Nanobody variants against a Bacteroidota response regulator

The target is a response regulator from Bacteroidota, or possibly one domain of it.

Target sequence: MTFETSVVARPGTIEEVPMSLKGKNIMIVEDVISNFQLLVAYLSPLGANIIHEAFGLPAIETLKRRNDINLILMDLLLPDIHGLEVAKKIREFDNEVPIIAQTAFAMYNDKKNCIDAGCDDYIAKPIRRNDFLEIITKYC

Starting nanobody, numbered sequentially along the chain: EVQLQASGGGLVQAGGSLRLSCAASRSPFEEDGNGWYRQAPGKQRELVASIWDDGGQYYPDSVKGRFAISRDNAENTVYLQMNSLKPEDTAVYYCNTKEETMDPFWGQGTQVTVSS

Predicted structure:
């Protein structure tokens, strides 16, 4: 059985510049397993510690218990509570942790609603690796 | 619109090996990475391997060390080598690009069945 691999150098991408998220604790609030795994695949080469929450309310409880979360990636469509309500509740006790909303960005008022609820930024689905890494490095 | 077409599935005994292949009529490899996913009955689709244009790879712990993804850019084909197969690897396997993971049309998968 032979194993084949190939390596393709990427011209001028952020992955060609050394960066590390070692020691960073990133919470991903995402109920769809394949979406969560994609974000893990993007982050794992950089050494981030990943905290997964599939529901919004447990995410809030975790953040009340831990003060070492460096960034939150939050899907807005969660099974228990809307992600904007999660952001509002987090801002009741933590005004500093970066919250990046994952949005099916379609309209200007979606961006405004994210900022008004206390998110620091947003990223539109489908989430591409380079766009994702760019926004993470902006806030980590 | 040309979809990535997965093939090479089949019935195999536990401990056995299979090689899946996925060909496209154009090269999505130059814009983003490729992934292999699987879906068992009653479960959500899950990622089992990723490869990017820089050759970087990712595997979840459940398959790490047993599965290997590779690309042949000249043939416009991505492969998944699956070794030391277990009954829990039984699923329909799909290939896709990262951008297309949020596309509701995944195309046809290939069935892998691992007997105990």
């Amino acid at each position: 059985m032979t194993f084949e691999t190939s390596v393709v150098a990427r011209p001028g991408t952020i992955e060609e510049v050394p960066m590390s998220l070692k020691g960073k604790n990133i919470m991903i609030v995402e109920d769809v397993i394949s979406n969560f795994q994609l974000l893990v695949a993007y982050l794992s080469p950089l050494g981030a510690n990943i905290i997964h929450e599939a529901f919004g309310l447990p995410a809030i409880e975790t953040l009340k218990r831990r003060n070492d979360i460096n960034l939150i990636l939050m899907d807005l469509l969660l099974p228990d509570i809307h992600g904007l309500e999660v952001a509002k509740k987090i801002r009741e006790f933590d005004n500093e942790v970066p919250i990046i909303a994952q949005t099916a960005f379609a309209m200007y008022n979606d961006k405004k609603n994210c900022i008004d609820a206390g998110c620091d930024d947003y990223i539109a689905k489908p989430i591409r690796r380079n766009d994702f890494l760019e926004i993470i490095t902006k806030y980590c | 619109e040309v979809q990535l077409q997965a093939s090479g599935g089949g019935l195999v005994q536990a401990g056995g090996s299979l090689r899946l292949s996925c060909a496209a009529s154009r090269s999505p490899f130059e814009e983003d990475g490729n992934g292999w996913y699987r879906q068992a009955p009653g479960k959500q689709r899950e990622l089992v391997a990723s490869i990017w244009d820089d050759g970087g790879q990712y595997y979840p712990d459940s398959v790490k060390g047993r599965f290997a993804i590779s690309r042949d850019n000249a043939e416009n084909t991505v492969y998944l080598q699956m070794n030391s197969l277990k009954p829990e690897d039984t699923a329909v396997y799909y290939c896709n690009t990262k951008e297309e993971t949020m596309d509701p049309f995944w195309g046809q998968g290939t069935q892998v069945t691992v007997s105990s």

All structures and binding outcomes here are computed predictions, and none comes from an experiment.

Trial 1. What happens when the binder's Trp52, in CDR2, changes to Phe?

Result: Predicted affinity rises, and this variant becomes the incumbent, the design on which the next edit is made. Phe52 lies against the same target residues as Trp did: Ala41, Tyr42 and Arg129. The smaller ring may fit this patch more comfortably, though the contacts alone do not explain the gain.

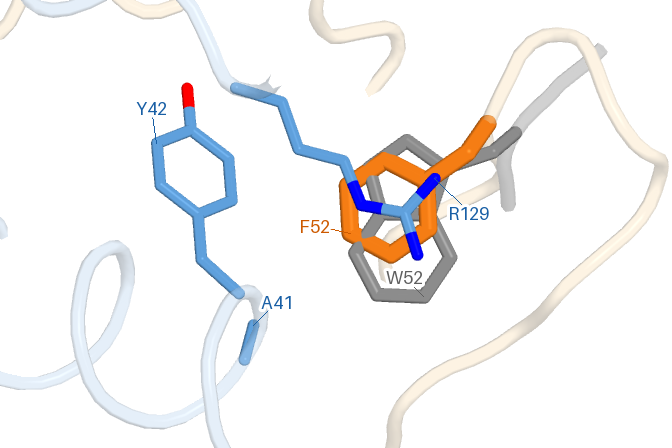
Trp52 to Phe, with the old side chain in gray, the new one in orange, and target residues Ala41, Tyr42 and Arg129 in blue. Dashes in these pictures mark polar contacts in a single prediction; the text follows the consensus of the predictions, so the two can differ.

Trial 2. How does the binder fare with Glu99 to Asp, in CDR3?

Result: The edit is predicted to be tolerated, ranking about level with the incumbent, so Glu99 stays. Glu rests against the target's Leu38, Tyr42 and Ile127, whereas the shorter Asp only grazes Asn35 and Leu38. A hydrogen bond between the backbones of binder Arg45 and target Ser34 also disappears. These contacts seem to contribute little in this design.

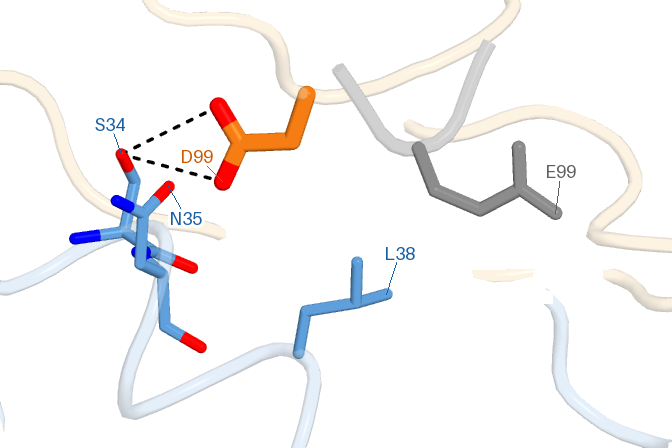
Glu99 to Asp beside target Ser34, Asn35 and Leu38, with the old binder laid onto the new pose.

Trial 3. What does Asp54 to Leu do in the binder's CDR2?

Result: The variant ranks far lower, and Asp54 is kept. Asp forms a salt bridge with the target's Arg129. Leu is similar in size but uncharged, and the variant cannot be placed reliably on the target. Loss of the charge pair is the likely cause.

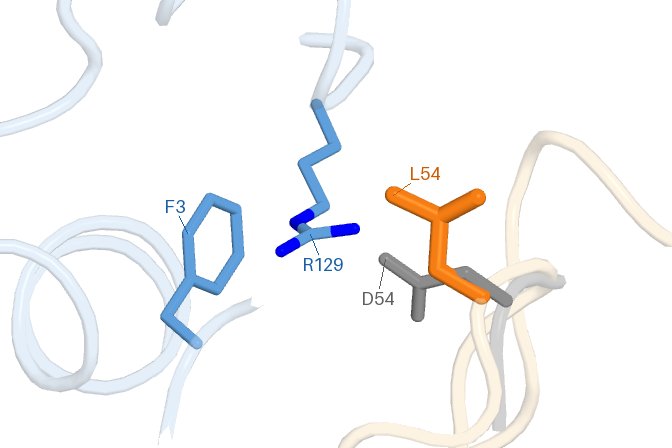
Asp54 to Leu, overlaid on the incumbent's pose, with target Phe3 and Arg129.

Trial 4. In the binder's CDR1, what is the effect of Asp32 to Asn?

Result: Predicted affinity falls sharply, so the incumbent stands. Asp32 sits against the target's Arg128, while the Asn variant has no dependable binding pose. Asn keeps nearly the same shape without the negative charge, which suggests that attraction to the arginine matters here.

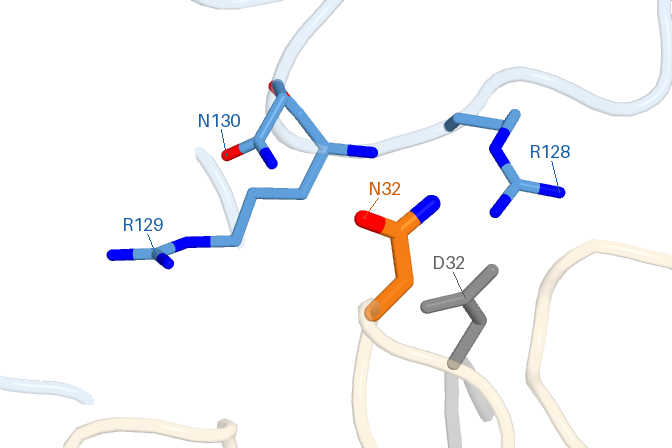
Asp32 to Asn, shown with target Arg128, Arg129 and Asn130.

Trial 5. How does Asp54 to Trp in the binder compare with the incumbent?

Result: This variant is expected to be a much weaker binder and is set aside. Trp cannot reproduce the salt bridge from Asp54 to target Arg129, and no convincing complex emerges. An aromatic ring can stack against arginine, but that does not appear to compensate here.

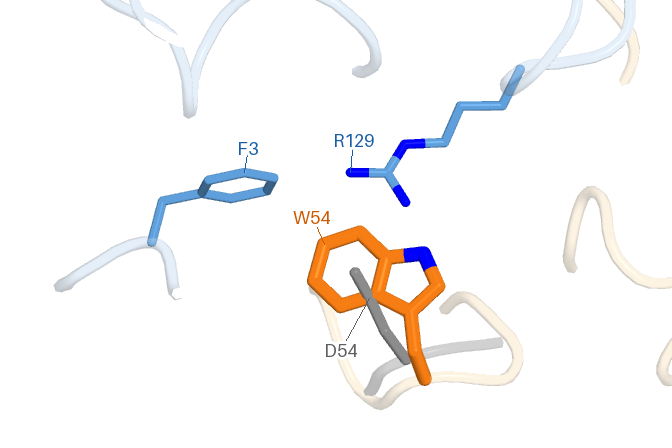
Asp54 to Trp near target Phe3 and Arg129, with the variant placed on the incumbent's pose.

Trial 6. What follows from Gln57 to Leu in the binder's CDR2?

Result: The edit is predicted to be severely damaging, and Gln57 remains. Gln has no consistent contact with the target, yet with Leu the binder's placement becomes uncertain. The contacts do not account for this, although an effect on the shape of CDR2 is possible.

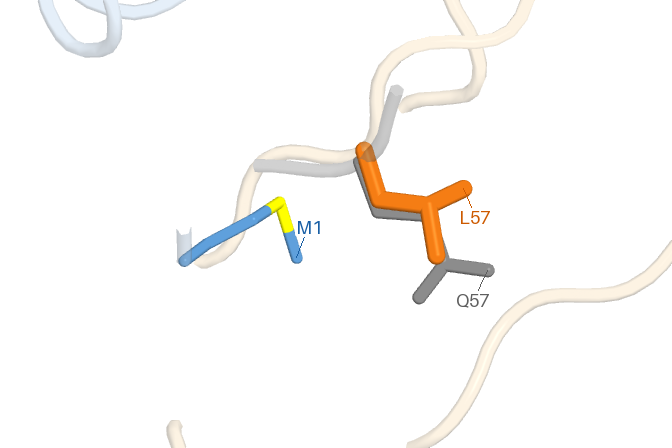
Gln57 to Leu, superimposed on the incumbent's pose, with target Met1.

Trial 7. Where does the binder rank with Asp54 to Ser?

Result: It ranks far lower than the incumbent, which is retained. Ser is small and can form hydrogen bonds, but it has no charge to pair with target Arg129, and the variant lacks a reliable pose. Since Leu, Trp and Ser differ so much yet fare alike, the missing carboxylate is the simplest explanation.

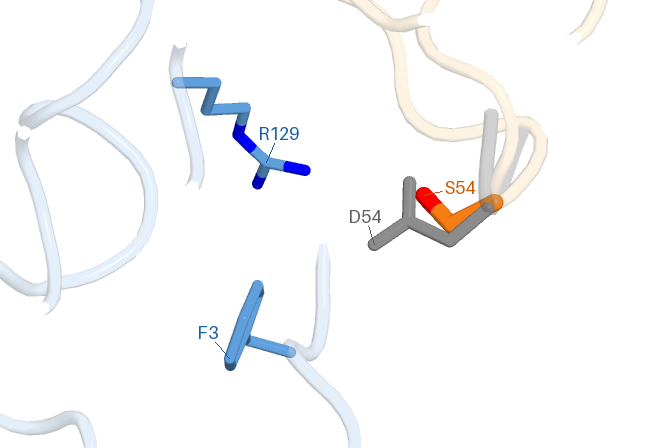
Asp54 to Ser, laid onto the incumbent's pose beside target Phe3 and Arg129.

Trial 8. What happens with the binder edit Asp32 to Met?

Result: Predicted affinity decreases greatly, and the edit is dropped. The contact of Asp32 with target Arg128 gives way to a complex too uncertain to interpret. Met could in principle lie along the arginine's carbon chain, but a flexible nonpolar side chain seems a poor substitute for the acid.

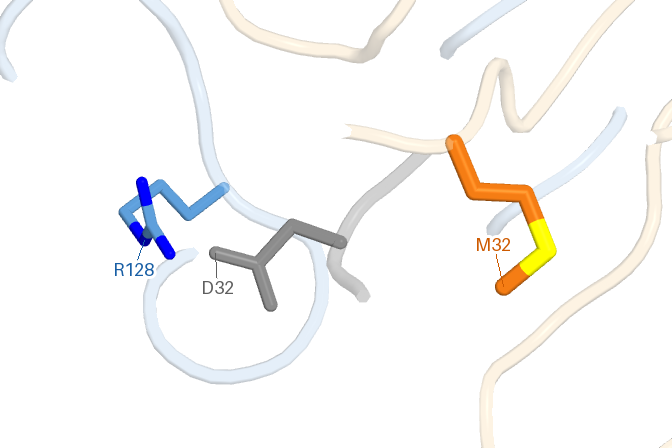
Asp32 to Met with target Arg128, the variant overlaid on the incumbent's pose.

Trial 9. How does the binder respond to Asp32 to Gln?

Result: The variant ranks lower, so Asp32 stays. Gln is polar, but it is neutral and longer than the Asp that meets target Arg128, and it yields no trustworthy pose. The setback is smaller than with Asn or Met, for reasons the contacts do not reveal, but all three fit a preference for negative charge.

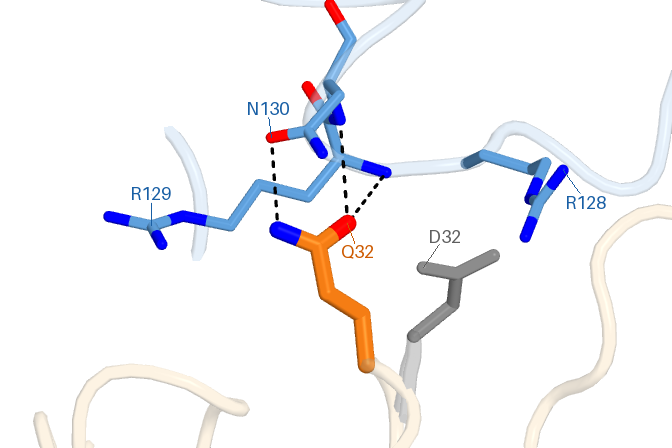
Asp32 to Gln alongside target Arg128, Arg129 and Asn130.

Trial 10. In the binder's CDR3, what does Met102 to Trp do?

Result: Predicted affinity increases greatly, and the new incumbent carries both Phe52 and Trp102. Met touches only the target's Lys125. Trp keeps that contact, extends along the target loop to Pro126 and Ile127, and reaches the helix residues Asn35, Leu38 and Leu39. It also forms a hydrogen bond to the backbone of Ile127. The broad indole ring probably fills a largely nonpolar space between helix and loop, outweighing the lost contact between binder Glu99 and target Leu38.

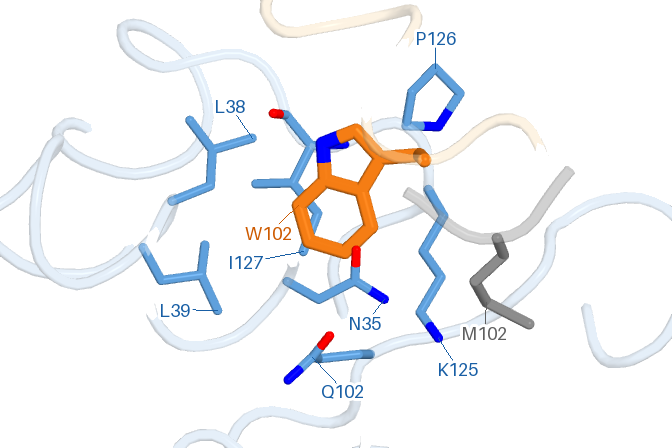
Met102 to Trp among target Asn35, Leu38, Leu39, Lys125, Pro126 and Ile127.

Trial 11. What is the effect of Phe52 to Ser in the binder?

Result: The edit is predicted to be highly damaging, and Phe52 is kept. Its ring covers the target's Ala41, Tyr42 and Arg129, whereas the Ser variant has no well-defined placement. A small polar side chain presumably leaves that surface unfilled.

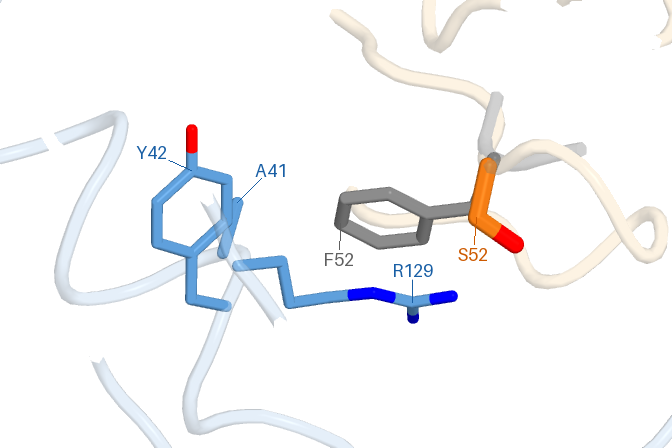
Phe52 to Ser, set on the incumbent's pose, with target Ala41, Tyr42 and Arg129.

Trial 12. How does the binder fare with Trp102 to Ile?

Result: Predicted affinity falls steeply, leaving the incumbent in place. Where Trp spans the target's helix and loop and bonds to the Ile127 backbone, Ile holds no lasting contact. Binder Tyr58 also loses touch with target Ser44. Taken with Met, this suggests that nonpolar character is not enough and that the site favors a large, flat ring.

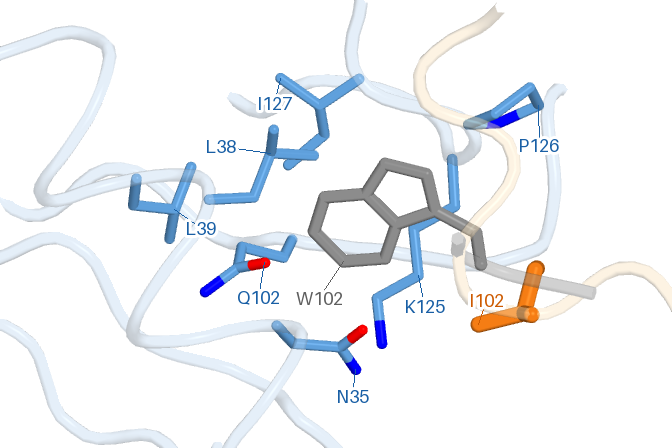
Trp102 to Ile, shown with target Asn35, Leu38, Leu39, Lys125, Pro126 and Ile127.

Trial 13. What follows from the binder edit Phe52 to Tyr?

Result: The variant is expected to be a far weaker binder, so Phe52 remains. Tyr adds only a hydroxyl to the ring that meets target Ala41, Tyr42 and Arg129, yet no reliable complex is predicted. Bulk alone is an unlikely cause, because the larger Trp made those same contacts. The hydroxyl may clash at the ring's tip or be buried without a partner.

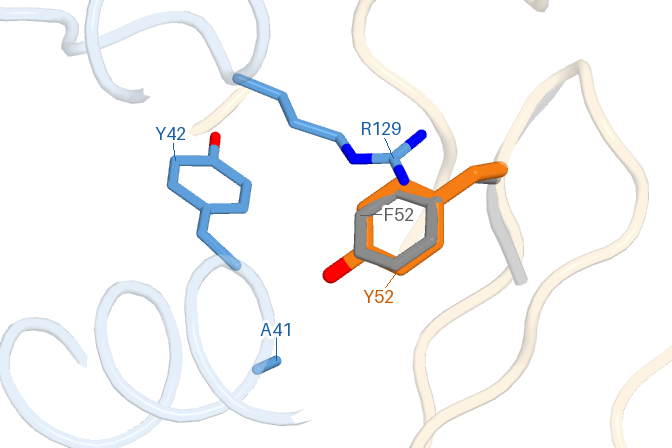
Phe52 to Tyr next to target Ala41, Tyr42 and Arg129.

Trial 14. Where does the binder rank with Asp32 to Pro?

Result: It ranks lower, and the edit is not carried forward. In this incumbent, Asp32 lies against target Arg128 and Arg129 and forms a hydrogen bond to the backbone of Arg129. Pro makes no persistent contact, and the binder shifts on the target. The salt bridges from binder Glu31 to target Arg128 and from binder Asp54 to target Arg129 are lost too. Pro removes the charge, as the other edits here do, and may also distort CDR1.

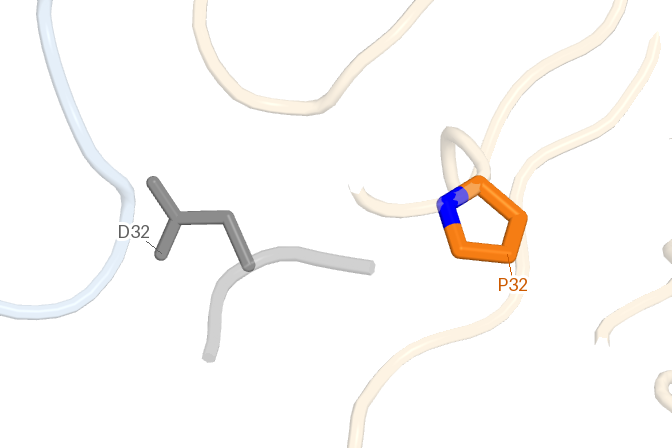
Asp32 to Pro, with the old binder laid onto the new pose.

Trial 15. What does Lys98 to Asn do in the binder's CDR3?

Result: The edit is predicted to be advantageous and joins the incumbent. Both Lys and Asn touch the target's Leu38, and the salt bridge between binder Glu31 and target Arg128 is lost, so the contacts do not explain the gain. Removing a positive charge may help against a target surface that carries Lys125, Arg128 and Arg129.

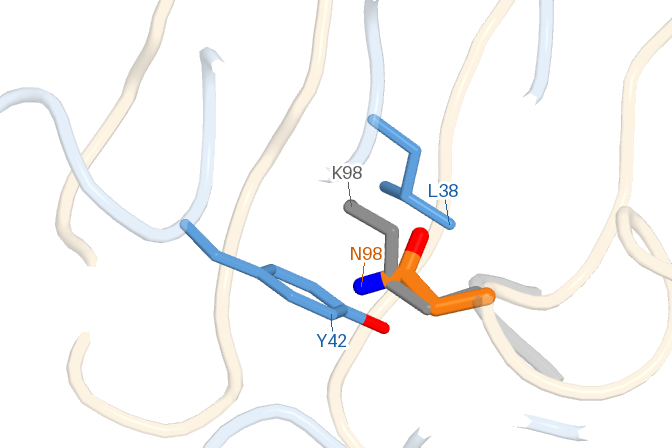
Lys98 to Asn with target Leu38 and Tyr42.

The best design overall combines Trp52 to Phe, Met102 to Trp and Lys98 to Asn. It ranks far higher than the starting nanobody, and its interface is predicted with confidence.

Final sequence: EVQLQASGGGLVQAGGSLRLSCAASRSPFEEDGNGWYRQAPGKQRELVASIFDDGGQYYPDSVKGRFAISRDNAENTVYLQMNSLKPEDTAVYYCNTNEETWDPFWGQGTQVTVSS

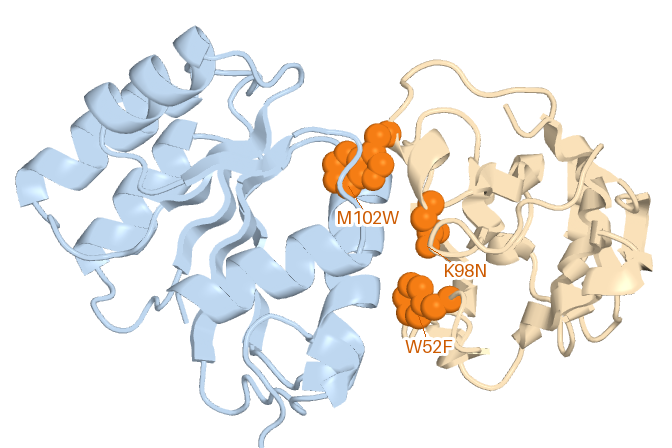
The whole final complex, with the target in pale blue, the binder in pale orange, and the side chains that differ from the start as orange spheres.

The predictions favor a binder with aromatic side chains at positions 52 and 102. Trp102, the edit with the largest gain, bridges the target helix around Leu38 and the loop from Lys125 to Ile127. Phe52 suits the patch formed by target Ala41, Tyr42 and Arg129. They also favor acids facing the target's arginines: binder Asp54 pairs with Arg129, while binder Asp32 meets Arg128 and the backbone of Arg129. Binder Glu99 pairs with target Arg128 in the final model, though Asp was tolerated there in an earlier design. At binder position 98, neutral Asn is preferred to Lys.

Further contacts come from residues that no trial tests. Binder Tyr58 rests on target Val40, Ala41 and Ser44. In the binder's framework, Tyr37 meets target Ser34, Leu47 meets target Gln37, and Gln44 forms hydrogen bonds to the backbone of target Asp31 and Ile33.

In the binder, the predictions argue against removing the charge at 32 or 54, placing Ser or Tyr at 52, using Met or Ile at 102, and changing Gln57 to Leu, even though Gln57 has no regular contact with the target.